The nanobody covers a patch of nuclear transport factor 2 from Glarea lozoyensis made up of the N-terminus, the helical face that follows it, and a nearby turn between two strands. Leucine and phenylalanine side chains give this surface a hydrophobic center, with polar and charged groups around it.

Target sequence: MATHDYAELARQFTQAYYEFLNGDVYKLAGVYRDNSMLTFESDSFLGASSIVEHYNKQKVEGKVVVPATQDAQPSNDQGGVIVLVTGLIEIHTPDEVQSFKFSQVFQLLQDAQGFFVFNDVFKLVYG

Starting nanobody sequence: QVQLVESGGGLVQPGRSLRLSCAASGYTLSNAYVAWYRQAPGKQRELVASIFFGDRTKYADSVKGRFTISRDNGKNTVYLQMNSLKPEDTAVYYCNVPFTDYWGQGTQVTVSS

Computed backbone of the complex, before any changes:
């Protein structure tokens, strides 16, 4: 992969990822594989079905995950890409908006079906 | 509203060529990562060719040297030039914006004597 392709790939990925996460979360199944792993606040989930089910359980009325920054670089010499996203989780109620900071790291790899998320690490940021 | 429309498929003899087109509306293909997939009867959809930022390309081993992916940003269209077609290339061909659910309807390519 050429030097700057990873930045464009990460932007295209991030836009699509959070659109699905905030909408029909089951569409995220297409970005994972059976060997994909999520660590979400120290809990681990293996495989596309388990990961998507976990994200579905995280949906709450009024909640929106808002990516604010992203950076990317090669994760290996085989075209892998590491992506770091920071942003806010906003919970909208009639009276207020509460927000929580998060970070999320993705490692994208390629297989015969295209790019997929091999590793996904999500953590709230306190302080 | 995003719409991807494939065209250019057909029935051809082995050794012949076809050019597939994927025209987009509601989404800009300029400098986007765009891919062609194919699905043969009874098989999983497989990646055939990709075009990245700066028009760099990648191909499945089974089509290297025979297929060429390209784009025309002025027409918001991505192409797949398929040369030296073989019966094994018979499939429905789809264009896709990876990571999204933006898929075309597919165009049938049949390579048969």
């Amino acid at each position: 992969m050429a030097t700057h392709d990873y930045a464009e790939l990460a932007r295209q990925f991030t836009q699509a990822y959070y659109e699905f996460l905030n909408g029909d979360v089951y569409k995220l199944a297409g970005v994972y594989r059976d060997n994909s792993m999520l660590t979400f606040e120290s809990d681990s989930f293996l495989g596309a079905s388990s990961i998507v089910e976990h994200y579905n359980k995280q949906k709450v009325e009024g909640k929106v995950v808002v990516p604010a920054t992203q950076d990317a670089q090669p994760s290996n010499d085989q075209g892998g890409v590491i992506v770091l996203v920071t942003g806010l989780i906003e919970i909208h109620t009639p009276d207020e908006v509460q927000s929580f900071k998060f970070s999320q790291v993705f490692q994208l790899l390629q297989d015969a079906q295209g790019f997929f998320v091999f590793n996904d690490v999500f953590k709230l940021v306190y302080g | 509203q995003v719409q991807l429309v494939e065209s250019g498929g057909g029935l051809v003899q082995p050794g012949r060529s076809l050019r597939l087109s994927c025209a987009a509306s509601g989404y800009t293909l300029s400098n986007a990562y765009v891919a062609w997939y194919r699905q043969a009867p009874g098989k999983q959809r497989e990646l055939v060719a990709s075009i990245f930022f700066g028009d760099r390309t990648k191909y499945a081993d089974s089509v290297k040297g025979r297929f060429t992916i390209s784009r025309d940003n002025g027409k918001n269209t991505v192409y797949l030039q398929m040369n030296s077609l073989k019966p094994e290339d018979t499939a429905v061909y789809y264009c896709n914006v990876p990571f999204t659910d933006y898929w075309g309807q597919g165009t049938q390519v049949t390579v048969s004597s």

Residues are numbered sequentially along each chain, without an antibody numbering scheme. Every structure and binding change here is computed, not measured. Each design adds one mutation to the running best, initially the starting nanobody.

## Design 1: Y102→R

Binder Y102, in CDR3, just grazes target E19. The short version for Y102→R: likely much worse binding. The model cannot place the variant reliably. Arginine near glutamate looks attractive on paper, and the faint original contact does not explain the loss.

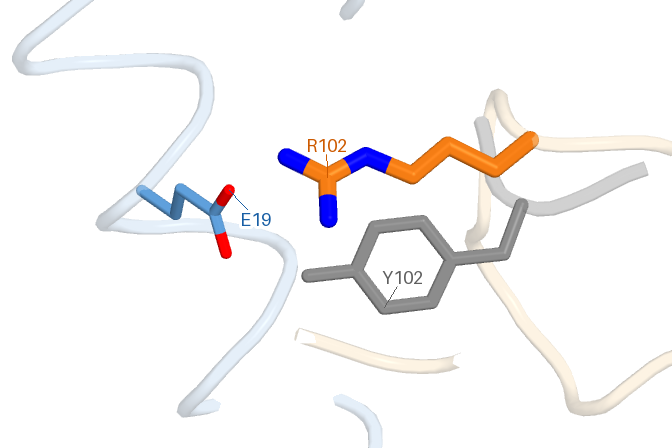
Y102→R beside target E19, with the old side chain in gray, the new one in orange and target residues in blue. Throughout, dashed lines are the polar contacts of just the one model drawn; a bond that most other predictions lack is treated as absent in the text.

## Design 2: Y27→G

In CDR1, binder Y27 brushes target Q12. The way I read the prediction, Y27→G is a large loss for binding. No dependable bound structure emerges. Replacing a ring with flexible glycine may loosen the loop, even where direct contact is minimal.

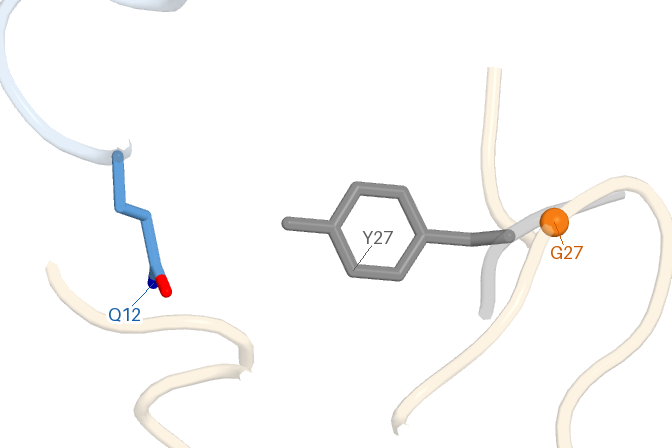
Y27→G near target Q12, overlaid on the earlier design's pose.

## Design 3: R56→V

Binder R56, in CDR2, rests against target A2 and forms a salt bridge with target D5. With R56→V, this binder is predicted to grip the target far less well. Its new contacts are uncertain, but valine's side chain cannot form hydrogen bonds, which may suit this polar edge poorly.

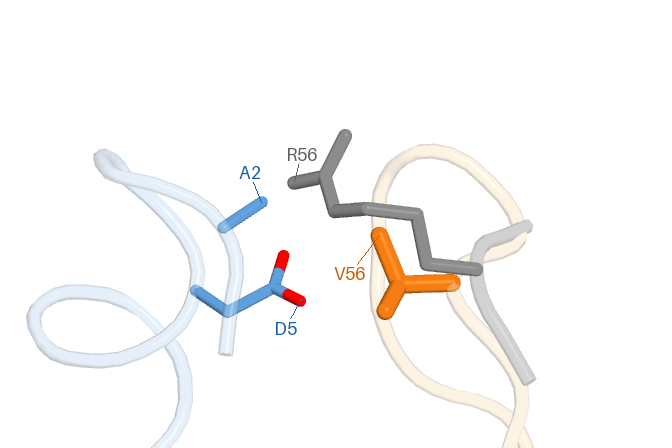
R56→V with target A2 and D5, overlaid on the earlier design's pose.

## Design 4: P98→S

The backbone of binder P98, in CDR3, hydrogen-bonds to target Q12. Judged against the running best, P98→S confers greatly diminished predicted binding. The model settles on no clear arrangement. Serine has the same backbone carbonyl, so the missing feature may be the ring that holds it in position.

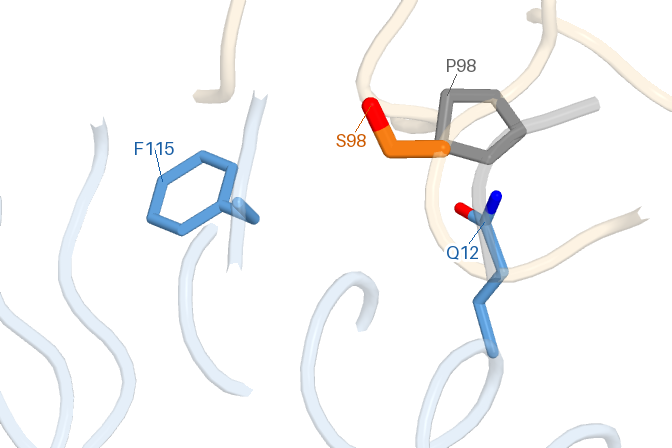
P98→S with target Q12 and F115.

## Design 5: N31→K

Binder N31 sits in CDR1 and has no consistent contact with the target. The short version for N31→K: binding is predicted to improve. The lysine makes glancing contact with target R11, another positive residue, which does not explain the gain. Longer-range attraction to target E8 is one possibility. This design becomes the running best.

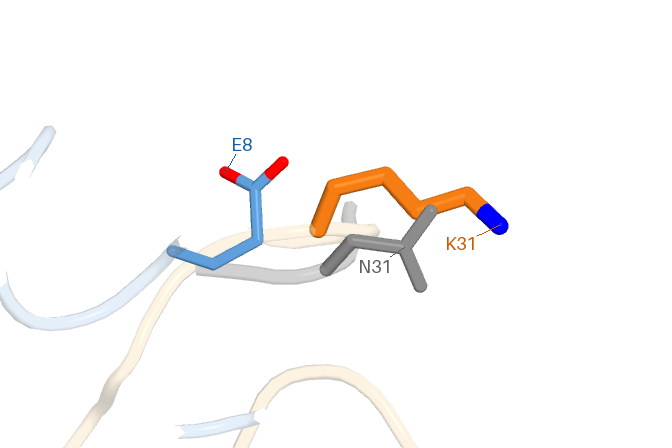
N31→K with target E8.

## Design 6: P98→A

With K31 in place, this mutation returns to the binder proline whose backbone bonds to target Q12. As I see it, P98→A is a large predicted loss for binding. The complex cannot be modelled with confidence. Polar serine and nonpolar alanine fare alike, suggesting that proline's constraint on CDR3 is what matters.

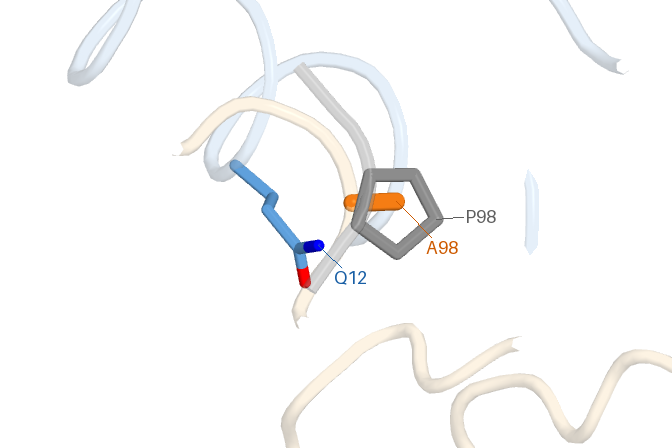
P98→A near target Q12, overlaid on the earlier design's pose.

## Design 7: D101→G

Binder D101, in CDR3, lies against target F20 and K27 and forms a salt bridge with that lysine. With D101→G, the binder is expected to hold the target much more weakly. Its placement is unresolved. Glycine gives up both the charge and the packing surface, probably removing an anchor for the loop.

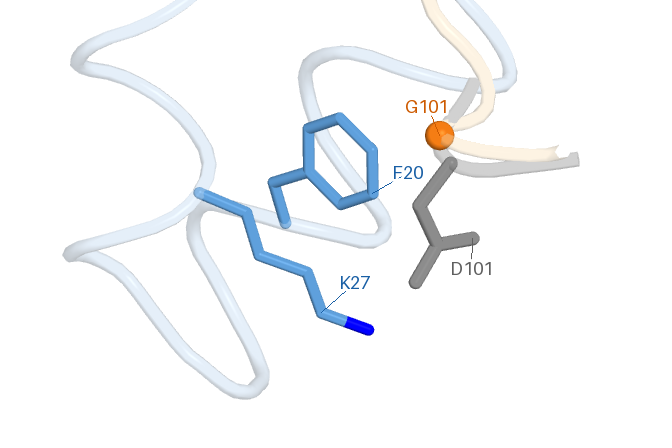
D101→G with target F20 and K27.

## Design 8: Y33→F

Binder Y33, in CDR1, presses against target L9 and F115, while its backbone hydrogen-bonds to target Q12. Compared with the running best, Y33→F sharply reduces computed binding. No trustworthy interface results. Only a hydroxyl is removed, and phenylalanine could in principle make all those contacts, so they leave the loss unexplained.

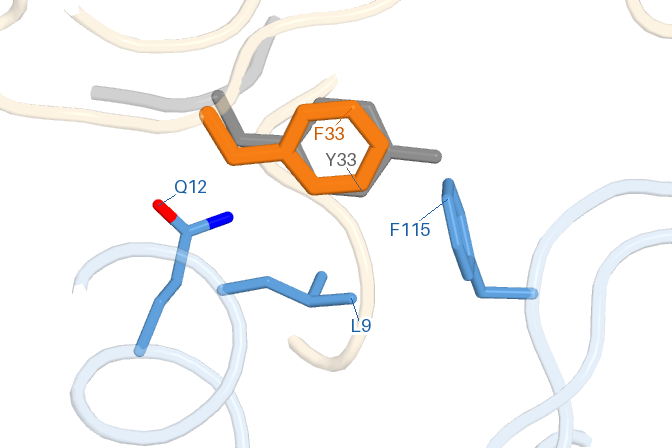
Y33→F with target L9, Q12 and F115.

## Design 9: T100→V

Binder T100, in CDR3, lightly contacts target A16 and F20. In short, T100→V likely means much worse binding. The variant has no well-defined position on the target. Valine is about the size of threonine, so the hydroxyl may matter, perhaps by supporting the loop's shape.

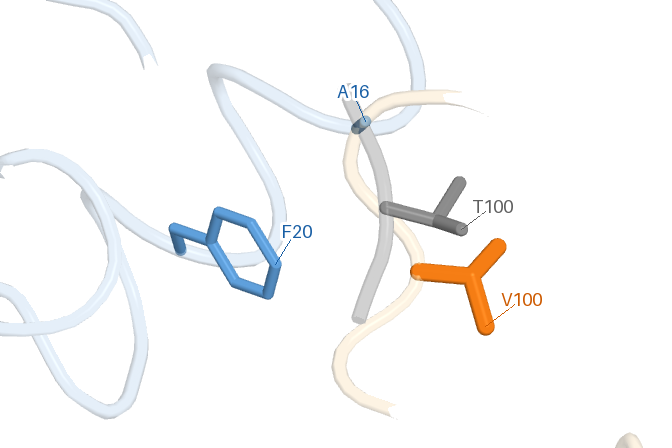
T100→V with target A16 and F20, overlaid on the earlier design's pose.

## Design 10: Y33→Q

Glutamine replaces the binder ring that meets target L9 and F115. To my eye, the prediction for Y33→Q is a major loss for binding. New contacts cannot be assigned reliably. Since neither a polar side chain nor phenylalanine substitutes, this position may need tyrosine's ring and hydroxyl together.

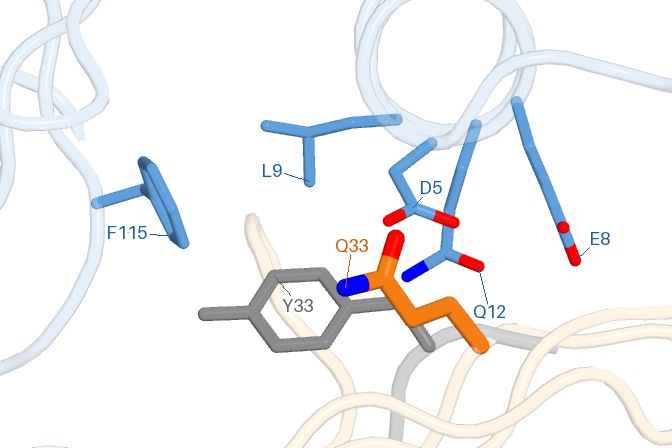
Y33→Q with target D5, E8, L9, Q12 and F115.

## Design 11: A32→K

Binder A32, in CDR1, only skims target Q12. With A32→K, the modelled grip on the target is far weaker. No convincing complex forms in the model. Although lysine is favored one position earlier, here its length may crowd the loop or disturb the binder's neighboring Y33.

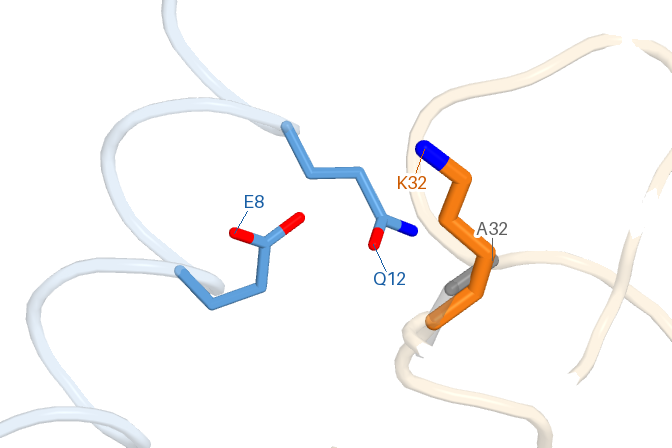
A32→K with target E8 and Q12.

## Design 12: T100→W

A large aromatic side chain replaces the binder threonine that grazes target A16 and F20. Judged against the running best, T100→W confers much poorer predicted binding. The bound geometry is uncertain. Tryptophan may be too bulky, though valine's result suggests that losing threonine's hydroxyl is costly in itself.

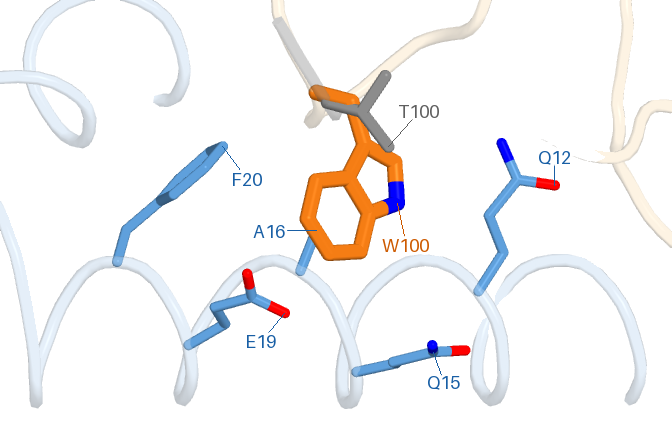
T100→W with target Q12, Q15, A16, E19 and F20.

## Design 13: R56→D

This mutation reverses the charge of binder R56, which forms a salt bridge with target D5. The short version for R56→D: better binding is predicted. D56 hydrogen-bonds to the backbone of target A2, and binder F53 gains packing against target D5.

These gains apparently outweigh both the lost salt bridge and the negative charge now close to target D5. Together with the valine result, this suggests that a polar interaction matters more here than the sign of the charge. The running best now carries N31→K + R56→D.

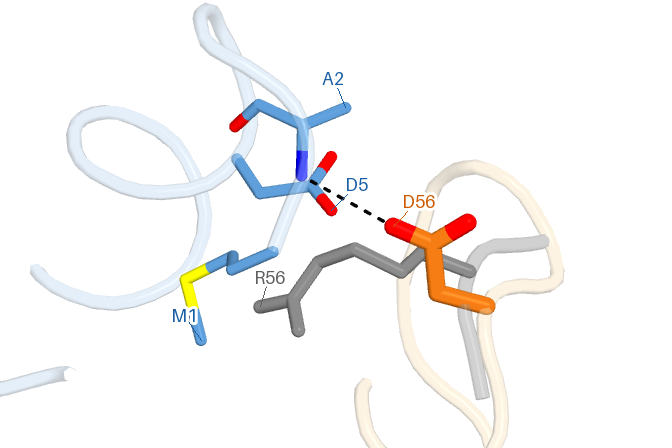
R56→D with target M1, A2 and D5.

## Design 14: K58→E

Binder K58, also in CDR2, hydrogen-bonds to target Q110. The way I see it, K58→E is a predicted gain for binding. The hydrogen bond disappears, and E58 only brushes target M1 and Q110, so direct contacts do not account for the improvement. The negative charge might suit the target's nearby amino terminus. E58 joins K31 and D56 in the running best.

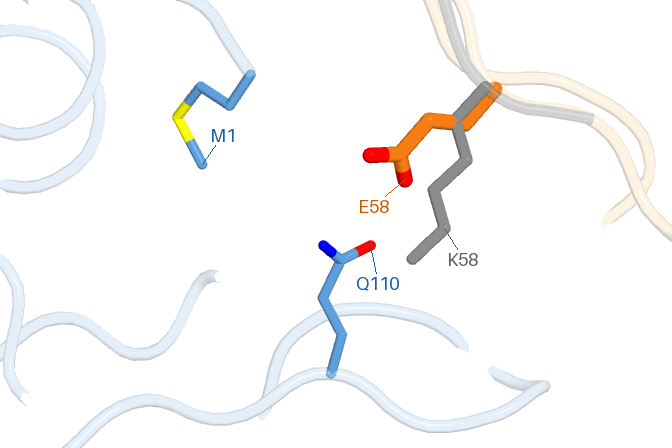
K58→E with target M1 and Q110.

## Design 15: F99→L

Binder F99, in CDR3, nestles among target L9, Q12, F13 and F115. With F99→L, this binder is predicted to grip the target much less firmly. The model offers no reliable placement. Leucine is still hydrophobic, but it probably cannot fill this site or meet its aromatic residues as a flat ring does.

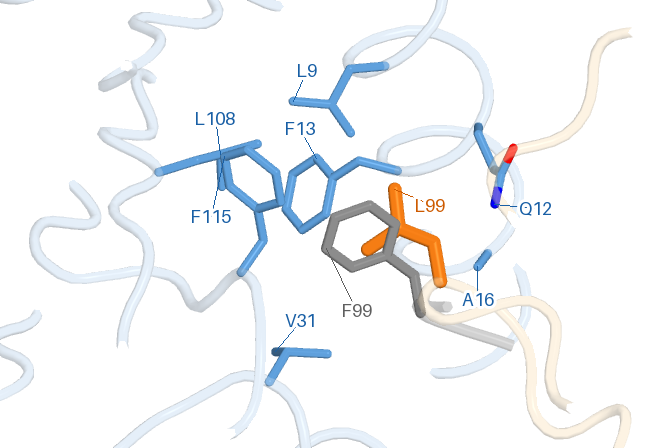
F99→L among target L9, Q12, F13, A16, V31, L108 and F115, overlaid on the earlier design's pose.

## Design 16: T100→L

Leucine replaces binder T100 at its light contact with target A16 and F20. Set against the running best, T100→L greatly diminishes computed binding. The interface is left undetermined. Hydrophobic replacements of three different sizes all fare poorly, pointing to a role for threonine's small, polar side chain.

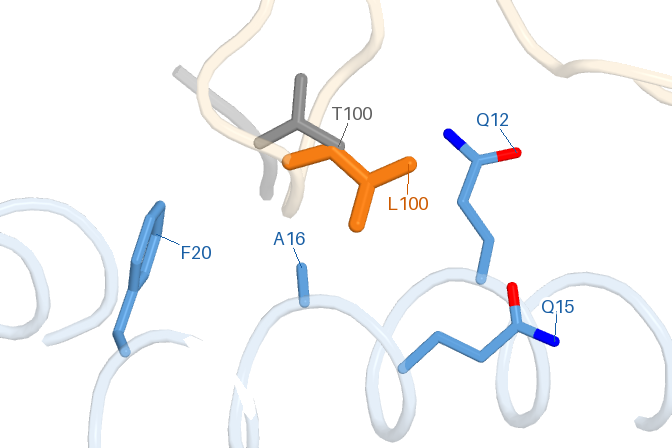
T100→L with target Q12, Q15, A16 and F20, overlaid on the earlier design's pose.

## The final design and what the target favors

The overall best is N31→K + R56→D + K58→E. It is predicted to bind far better than the starting nanobody, and its interface is modelled with confidence.

Final sequence: QVQLVESGGGLVQPGRSLRLSCAASGYTLSKAYVAWYRQAPGKQRELVASIFFGDDTEYADSVKGRFTISRDNGKNTVYLQMNSLKPEDTAVYYCNVPFTDYWGQGTQVTVSS

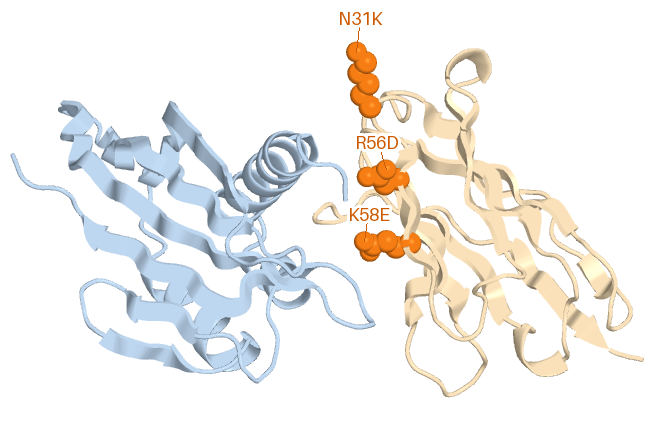
The final complex, with the target in pale blue, the binder in pale orange and the side chains of N31→K + R56→D + K58→E as orange spheres.

The predictions favor a binder that covers the target's hydrophobic center with aromatic rings: tyrosine at 33 and phenylalanine at 99, both against target L9 and F115. In CDR3 they also favor proline at 98, presenting its backbone to target Q12, threonine at 100, and aspartate at 101, paired with target K27. Binder F52 and F53 add packing, and framework Y37 and L47 meet target Q113, though no mutation tests these four.

The predicted gains lie around the rim: lysine at binder position 31, and acidic side chains at 56 and 58, facing the target's N-terminus. The changes to avoid are trimming the central aromatics, replacing P98, putting glycine at 27 or 101, placing hydrophobic side chains at 56 or 100, and adding long positive ones at 32 or 102. Even a binder residue that hardly meets this target can be costly to change.